Target: SHOCT domain-containing protein from Chloroflexota

Target sequence: MSPSEVQQVEQHTGQKAEDLSEEQLDAAMDDLGIEGQEPTDQEIAMLEAEDQNTQPTQVNQPVSEAELISRLERLGALKAQGILTEEEFQAQKAKLLGL

Starting minibinder: SSYMAVLRAAYRIVKGIVRSGRREEAKRLLRFLAKRMVKGDGRIDEERVKAYIRSIGLEEYIEPVMELIEIAKRSPVSPLALYSLFKSLARRLD

Predicted starting complex, target first:
Amino acid sequence: MSPSEVQQVEQHTGQKAEDLSEEQLDAAMDDLGIEGQEPTDQEIAMLEAEDQNTQPTQVNQPVSEAELISRLERLGALKAQGILTEEEFQAQKAKLLGL
Amino acid sequence: SSYMAVLRAAYRIVKGIVRSGRREEAKRLLRFLAKRMVKGDGRIDEERVKAYIRSIGLEEYIEPVMELIEIAKRSPVSPLALYSLFKSLARRLD
């Protein structure tokens, strides 16, 4: 059985990983030989191309009233579920409506 | 791949925030999320995440960020790889 990488970091430093600074966490990873994964320039370029291709004709076609209503309904559901306060709901609604 | 799914979801959120002129807030969000990935018990305090998003003025991104967290939690990508992914995206905005 091998401990998870986070557990190894915590055993190494004597602190919870969430309490470490970035500098401390990066140093612990280096000490333990744990390599992070970083996106490559090619991956980023692919995502940029996808972003440009997944902007549908919204630029040439306004957001439909149905789509706007759907987005407003989701905001209302978040408020009803207690996820958003009234103030947060009003702020997000205003931003959605362009006010 | 699972890594690309997480990266794609994060990239989409970041692009939206940057397009709204809030590049610094996007960097802060990414660094905050990176640290949330490394909790030892694997649990993410949703209320703390939502409170942070509100504190930096990105309330409209609460739902997309919570969806991103779900994608990341279901992913086989390790917590430290997720940490590195989010931190690297933040550095690309410098």

All structures and effects on binding described here are computed predictions, not experimental measurements.

## Mutant 1

How does the starting binder fare with p.Tyr3Ile in helix 1 and p.Pro79Ile and p.Ala81Leu in helix 5?

Result: It comes out far behind in the prediction. Originally, binder Tyr3 and Ala81 rest against target Gln37, and binder Pro79 against target Val6. The mutant cannot be placed reliably on the target, so contacts do not reveal which mutation is responsible.

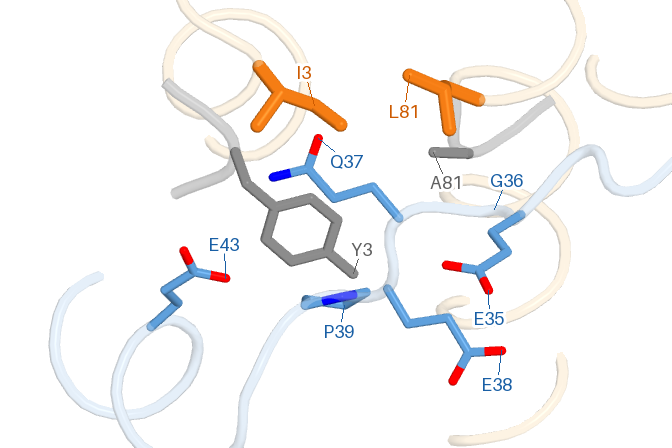
Mutations p.Tyr3Ile and p.Ala81Leu near target Gln37 and Pro39, with old side chains gray, new ones orange and target residues blue. Each close-up shows one of several predicted models, with close polar atoms joined by dashes; the discussion ignores those that don't recur across predictions.

## Mutant 2

What does a larger, aromatic side chain do in helix 1, with p.Leu7Phe?

Result: The prediction puts it behind the starting design. Binder Phe7 keeps leucine's contacts with target Pro39 and Leu47 and adds Glu43. Among other shifts, binder Arg92 loses its hydrogen bond to the target's Pro39 backbone, so the ring may disturb the fit nearby.

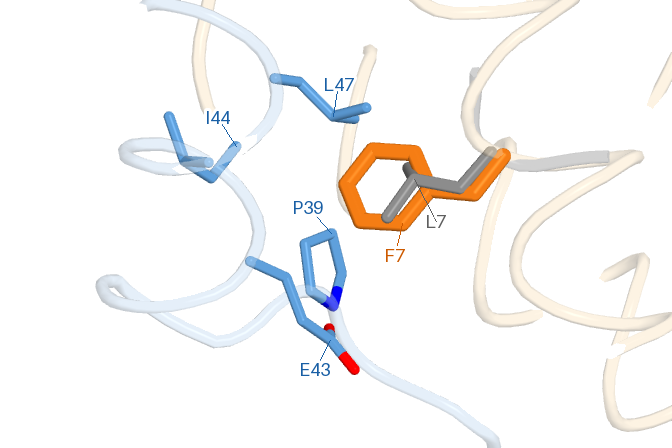
Mutation p.Leu7Phe with target Pro39, Glu43, Ile44 and Leu47.

## Mutant 3

What follows from p.Val38Thr, which swaps a methyl group for a hydroxyl in helix 2?

Result: The mutant comes out about level with the starting design. Binder Val38 touches target Ala17 and Leu25, whereas threonine keeps only Ala17. New salt bridges from binder Arg91 to target Glu22 and Asp26 may offset the loss.

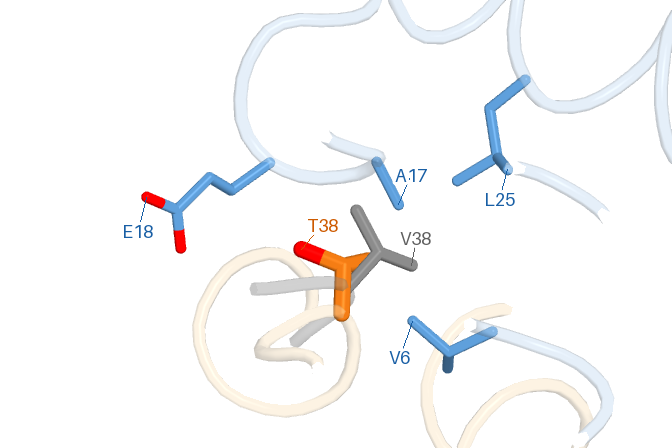
Mutation p.Val38Thr beside target Ala17 and Leu25.

## Mutant 4

How does adding an amide to helix 5, with p.Ala81Asn, affect the design?

Result: It comes out ahead in the prediction and becomes the best design so far. Binder Asn81 lies against target Gln37, as alanine does, and also hydrogen-bonds to its backbone. Loops often leave backbone groups free for a polar partner, and this bond plausibly outweighs the one lost between binder Ser78 and target Glu5.

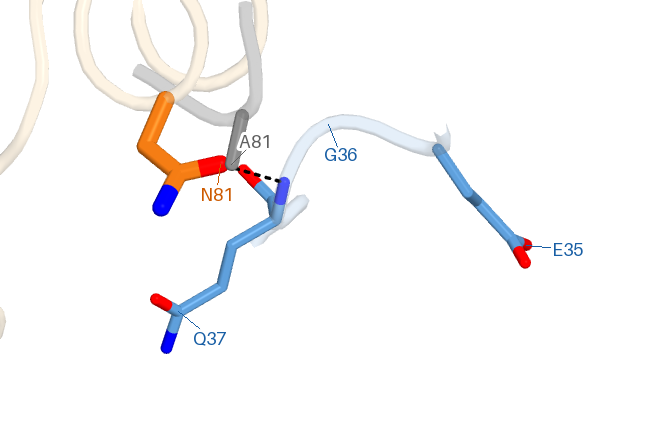
Mutation p.Ala81Asn with target Glu35, Gly36 and Gln37.

## Mutant 5

With binder Asn81 carried forward, what does p.Pro64Ser in helix 4 do?

Result: The prediction is essentially unchanged, and the mutant is set aside. Neither proline nor serine makes lasting contact with the target here.

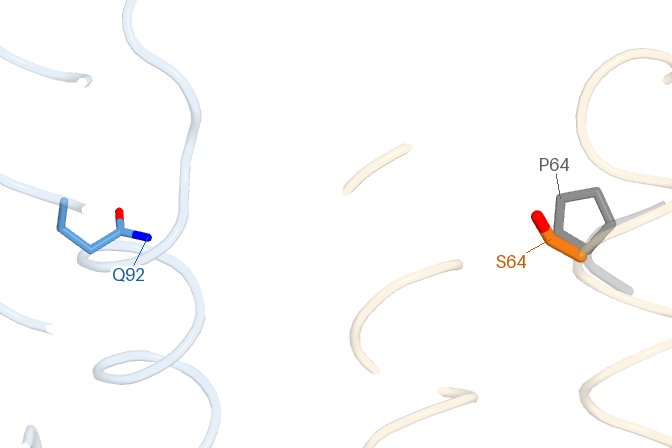
Mutation p.Pro64Ser with target Gln92.

## Mutant 6

What happens when p.Val14Ala in helix 1 joins p.Val38Thr and p.Asn81Ser?

Result: The mutant roughly ties with the best design so far, which stays. Binder position 14 has no regular target contact either way, and Thr38 again gives up target Leu25. Binder Ser81 preserves the hydrogen bond to the target's Gln37 backbone, suggesting that another small polar residue can do asparagine's job.

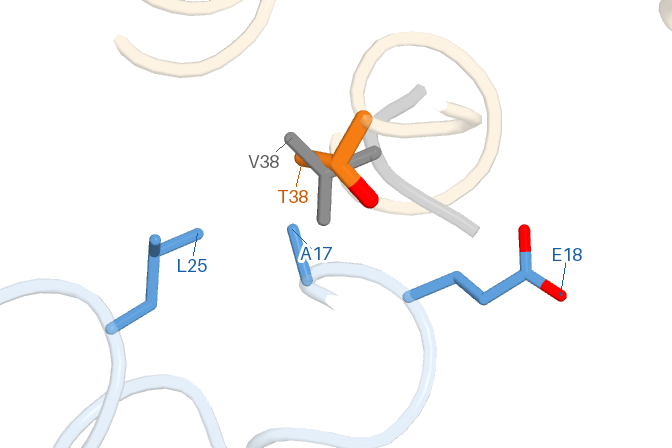
Mutation p.Val38Thr with target Ala17, Glu18 and Leu25.

## Mutant 7

What is the effect of removing a side chain from helix 5, with p.Ser84Gly?

Result: The design falls far behind in the prediction. Binder Ser84 sits against target Gly36, while glycine only grazes Gly36 and Gln37. The target's Gln37 backbone loses a hydrogen bond with binder Tyr3, though it gains one with binder Leu85. Glycine probably leaves a gap, and its flexibility may also weaken the helix.

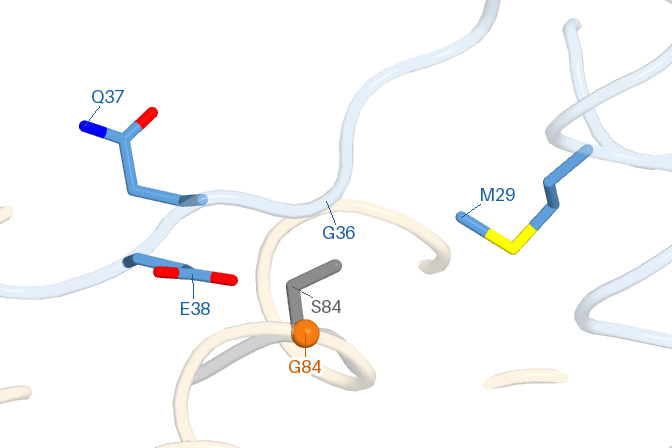
Mutation p.Ser84Gly near target Met29, Gly36 and Gln37.

## Mutant 8

How do p.Arg8Lys in helix 1, p.Lys35Arg in helix 2 and p.Lys39Phe in the following loop fare together?

Result: They come out far behind the best design so far. Binder Lys8 retains arginine's contact with target Leu47 and salt bridge to Glu50. Binder Arg35 extends its hydrogen bonding from the target's Leu20 backbone to those of Ala17 and Glu18, and binder Phe39 still touches target Glu18. These contacts do not explain the drop.

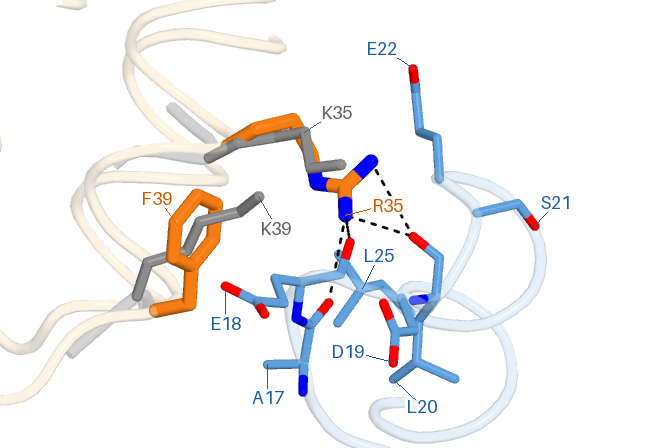
Mutations p.Lys35Arg and p.Lys39Phe near target Ala17, Glu18 and Leu20.

## Mutant 9

What comes of p.Leu7Arg in helix 1 with p.Ser84Met and p.Leu89Val in helix 5?

Result: This mutant trails by a wide margin, with no dependable predicted placement. Beforehand, binder Leu7 meets target Pro39 and Leu47, binder Ser84 meets target Gly36, and binder Leu89 brushes target Ile44. A charge on the nonpolar patch or bulk against the loop could be costly, but neither is tested alone.

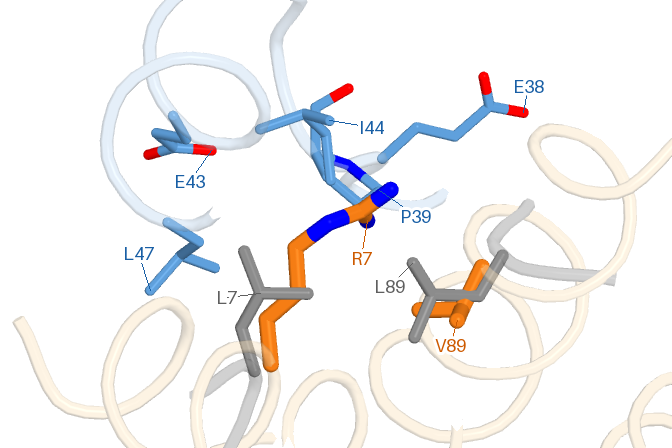
Mutations p.Leu7Arg and p.Leu89Val, laid onto the earlier design's pose, with target Pro39, Ile44 and Leu47.

## Mutant 10

What does removing a hydroxyl from helix 1, with p.Tyr11Phe, change?

Result: The two designs come out about even, and tyrosine stays. Binder Phe11 loses the hydrogen bond to target Glu48 but still covers Ile44, Leu47 and Glu48. The ring appears to matter more than its hydroxyl.

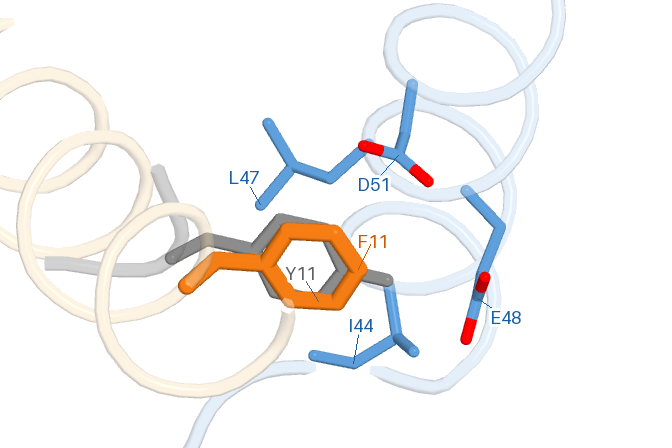
Mutation p.Tyr11Phe with target Ile44, Leu47 and Glu48.

## Mutant 11

Where do p.Val38Asp in helix 2 and p.Asn81His and p.Lys87Tyr in helix 5 leave the design?

Result: They leave it far behind in the prediction, with an uncertain position on the target. The mutations put a charge where valine meets target Ala17 and Leu25, replace the asparagine bonded to target Gln37, and remove the lysine paired with target Asp26. Any of these could contribute.

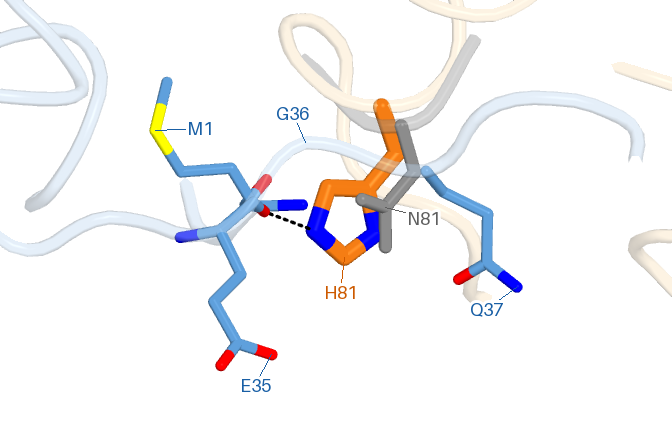
Mutation p.Asn81His with target Glu35, Gly36 and Gln37.

## Mutant 12

What about p.Lys15Met in helix 1, p.Gly40Leu in a loop and p.Lys50Arg in helix 3?

Result: The prediction is about level, and none is kept. The binder shifts, and its Met15 lacks lysine's salt bridge to target Glu48, while its Arg50 loses contact with target Ile83 and Glu88. Binder Leu40 trades glycine's backbone hydrogen bond to target Glu18 for packing against Val6, Gln7 and Glu10, which may compensate.

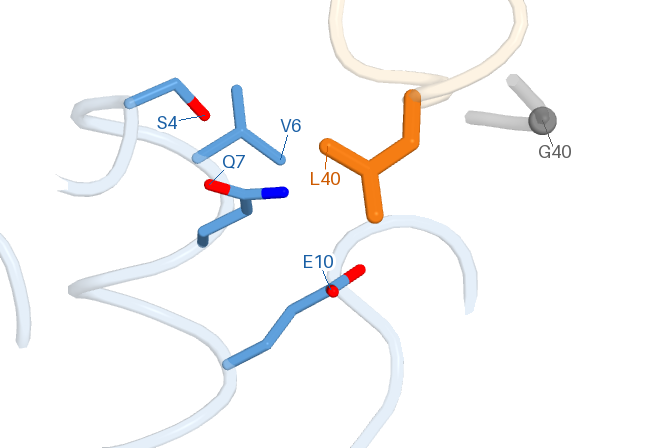
Mutation p.Gly40Leu near target Val6, Gln7 and Glu10, with the old binder laid onto the new pose.

## Mutant 13

How does the design respond to p.Glu60Pro in helix 4?

Result: It comes out neither clearly ahead nor behind, so glutamate stays. Binder Glu60 only skims target Gln92, and proline has no persistent contact, so there seems little to lose.

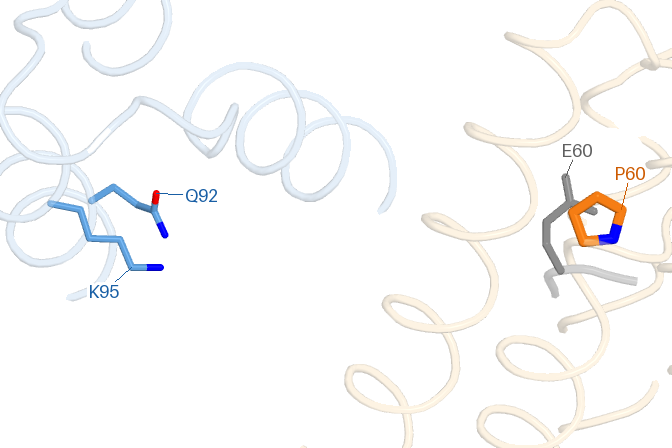
Mutation p.Glu60Pro with target Gln92 and Lys95.

## Mutant 14

What happens when p.Lys50Arg, p.Glu60Pro and p.Asn81Ser are combined?

Result: The mutant runs about even with the best design so far and is not adopted. Binder positions 50 and 60 let go of the target, while Ser81 again keeps the bond to the target's Gln37 backbone. This supports serine as a stand-in for asparagine.

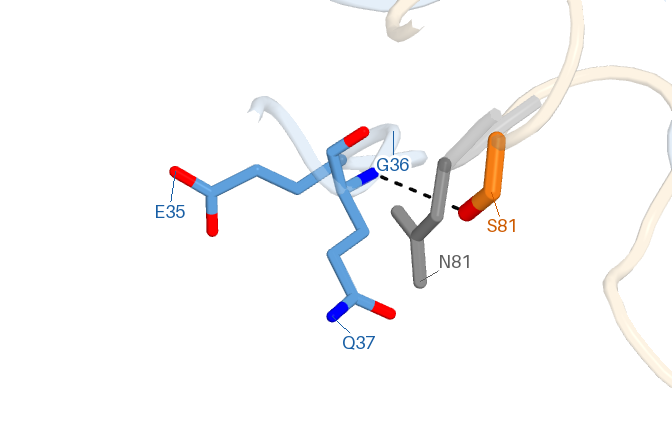
Mutation p.Asn81Ser beside target Glu35, Gly36 and Gln37.

## Mutant 15

How does p.Glu60Pro fare alongside p.Lys15Asn in helix 1 and p.Pro79Asn in helix 5?

Result: The combination comes out behind in the prediction. The binder shifts, and target Glu48 loses both its salt bridge with binder Lys15 and its hydrogen bond with binder Tyr11. Binder Asn79 hardly reaches target Val6, which proline rests against. Mutant 12 tolerates similar losses at Glu48, so they may not be the whole explanation.

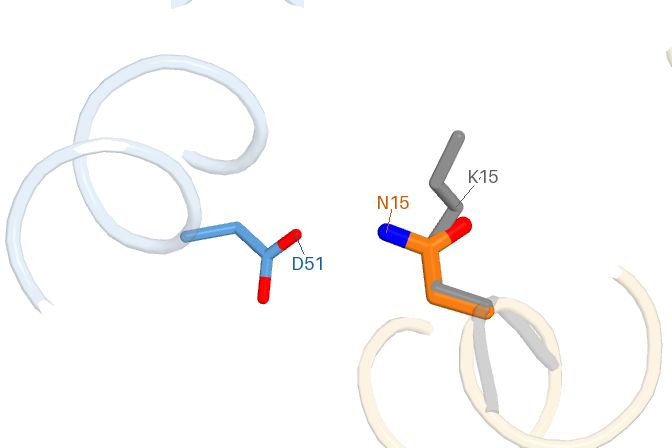
Mutation p.Lys15Asn near target Asp51, with the old binder laid onto the new pose.

## Mutant 16

What do p.Pro64Ser and p.Glu67Arg in helix 4 do together with p.Leu85Met in helix 5?

Result: This mutant comes out ahead in the prediction, and all three mutations pass into the best design so far. Binder Ser64 and Arg67 make no lasting target contact, so Glu67's salt bridge to target Arg74 is gone. Binder Met85, like leucine, only brushes target Gln37 and Pro39.

Elsewhere, a few contacts lapse, but binder Leu7 gains target Ile44, and binder Tyr11 reaches target Leu99 and hydrogen-bonds to the Leu97 backbone. The benefit may therefore be indirect, involving the target's C-terminal end. No single mutation can be credited, and p.Pro64Ser alone makes little difference.

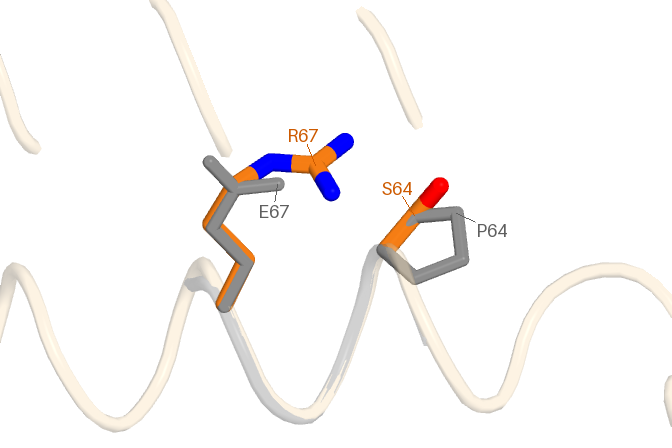
Mutations p.Glu67Arg and p.Pro64Ser, with the old binder laid onto the new pose and no target residue close enough to draw.

## Mutant 17

On this background, what follows from p.Tyr3Arg in helix 1 with p.Leu80Glu and p.Ser88Tyr in helix 5?

Result: The prediction places the mutant far behind. Binder Leu80 nestles among target Glu5, Val6, Met29 and Ile34, whereas glutamate, in a shifted complex, meets target Met1 and Gly36 and lies near the like charge of Glu5. Binder Arg3 gains a salt bridge to target Glu43, and binder Tyr88 adds target Pro39 and Ile44. Repulsion and lost nonpolar packing at position 80 plausibly outweigh these gains, though that mutation is not isolated.

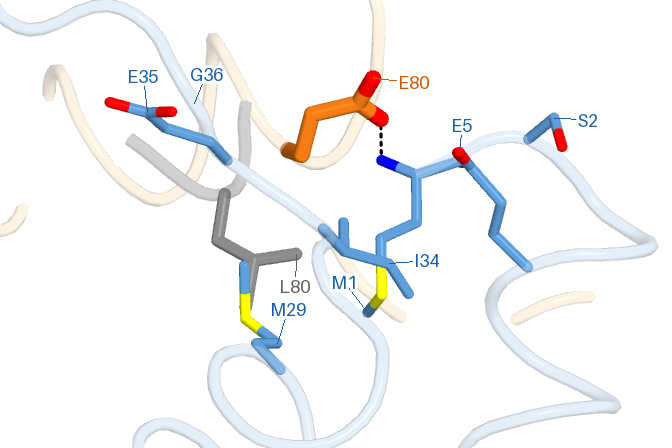
Mutation p.Leu80Glu with target Met1, Glu5, Met29 and Ile34.

## Mutant 18

How does p.Tyr3Lys in helix 1 fare with p.Asn81Val and p.Ser84Lys in helix 5?

Result: Together they come out far behind the best design so far. Binder Lys3 and Lys84 form salt bridges to target Glu43 and Asp26, respectively. However, binder Val81 cannot make asparagine's hydrogen bond to target Gln37, and binder Tyr11 loses target Leu97 and Leu99. The added charge pairs apparently do not make up for the disturbed fit.

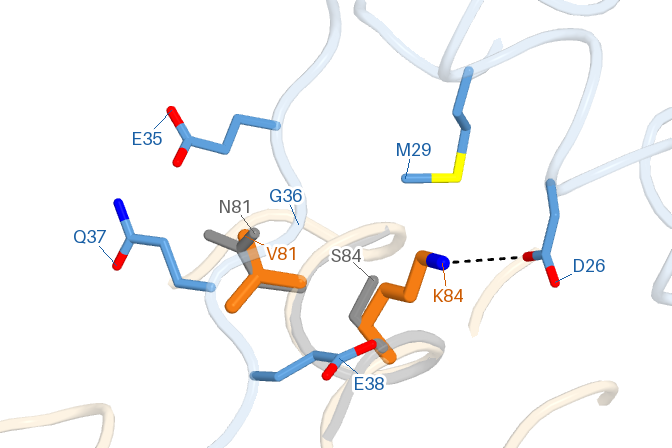
Mutations p.Ser84Lys and p.Asn81Val near target Asp26, Gly36 and Gln37.

## The resulting design

Mutant 16 is the best overall and comes out far ahead of the starting design in the prediction. It carries p.Pro64Ser, p.Glu67Arg, p.Ala81Asn and p.Leu85Met, and its interface is modelled with confidence.

Final sequence: SSYMAVLRAAYRIVKGIVRSGRREEAKRLLRFLAKRMVKGDGRIDEERVKAYIRSIGLEEYIESVMRLIEIAKRSPVSPLNLYSMFKSLARRLD

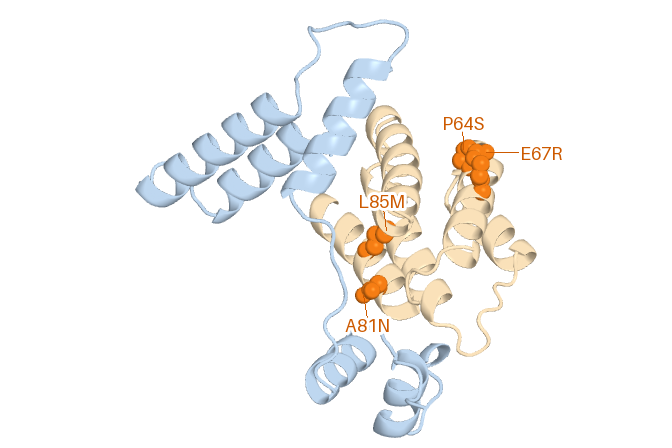
The whole final complex, with the target pale blue, the binder pale orange and side chains that differ from the start as orange spheres.

## What this target wants from a binder

The predictions favor small polar side chains against the target's Gly36–Gln37 loop. Binder position 81 does best with a hydrogen bond to the Gln37 backbone, from asparagine or apparently serine. Position 84 favors serine: glycine alone is very costly, and methionine and lysine appear only in combinations that fall far behind.

Nonpolar packing flanks this loop in the models. Binder Pro79, Leu80 and Tyr83 cover target Val6, Leu25, Met29 and Ile34, while binder Met4, Leu7 and Tyr11 cover target Pro39, Ile44 and Leu47. Leucine is favored over phenylalanine at position 7. Either tyrosine or phenylalanine serves at 11, although that comparison precedes the contacts with target Leu97 and Leu99.

Around these patches, binder Arg8, Lys15, Arg19, Arg31, Lys39, Lys87, Arg91 and Arg92 pair with the target's acidic residues, but extra salt bridges do not guarantee better predicted binding. With the caution that the evidence comes from combined mutations, the predictions favor keeping charges out of binder positions 7, 38 and 80, and avoiding bulky or nonpolar replacements at 81 and 84.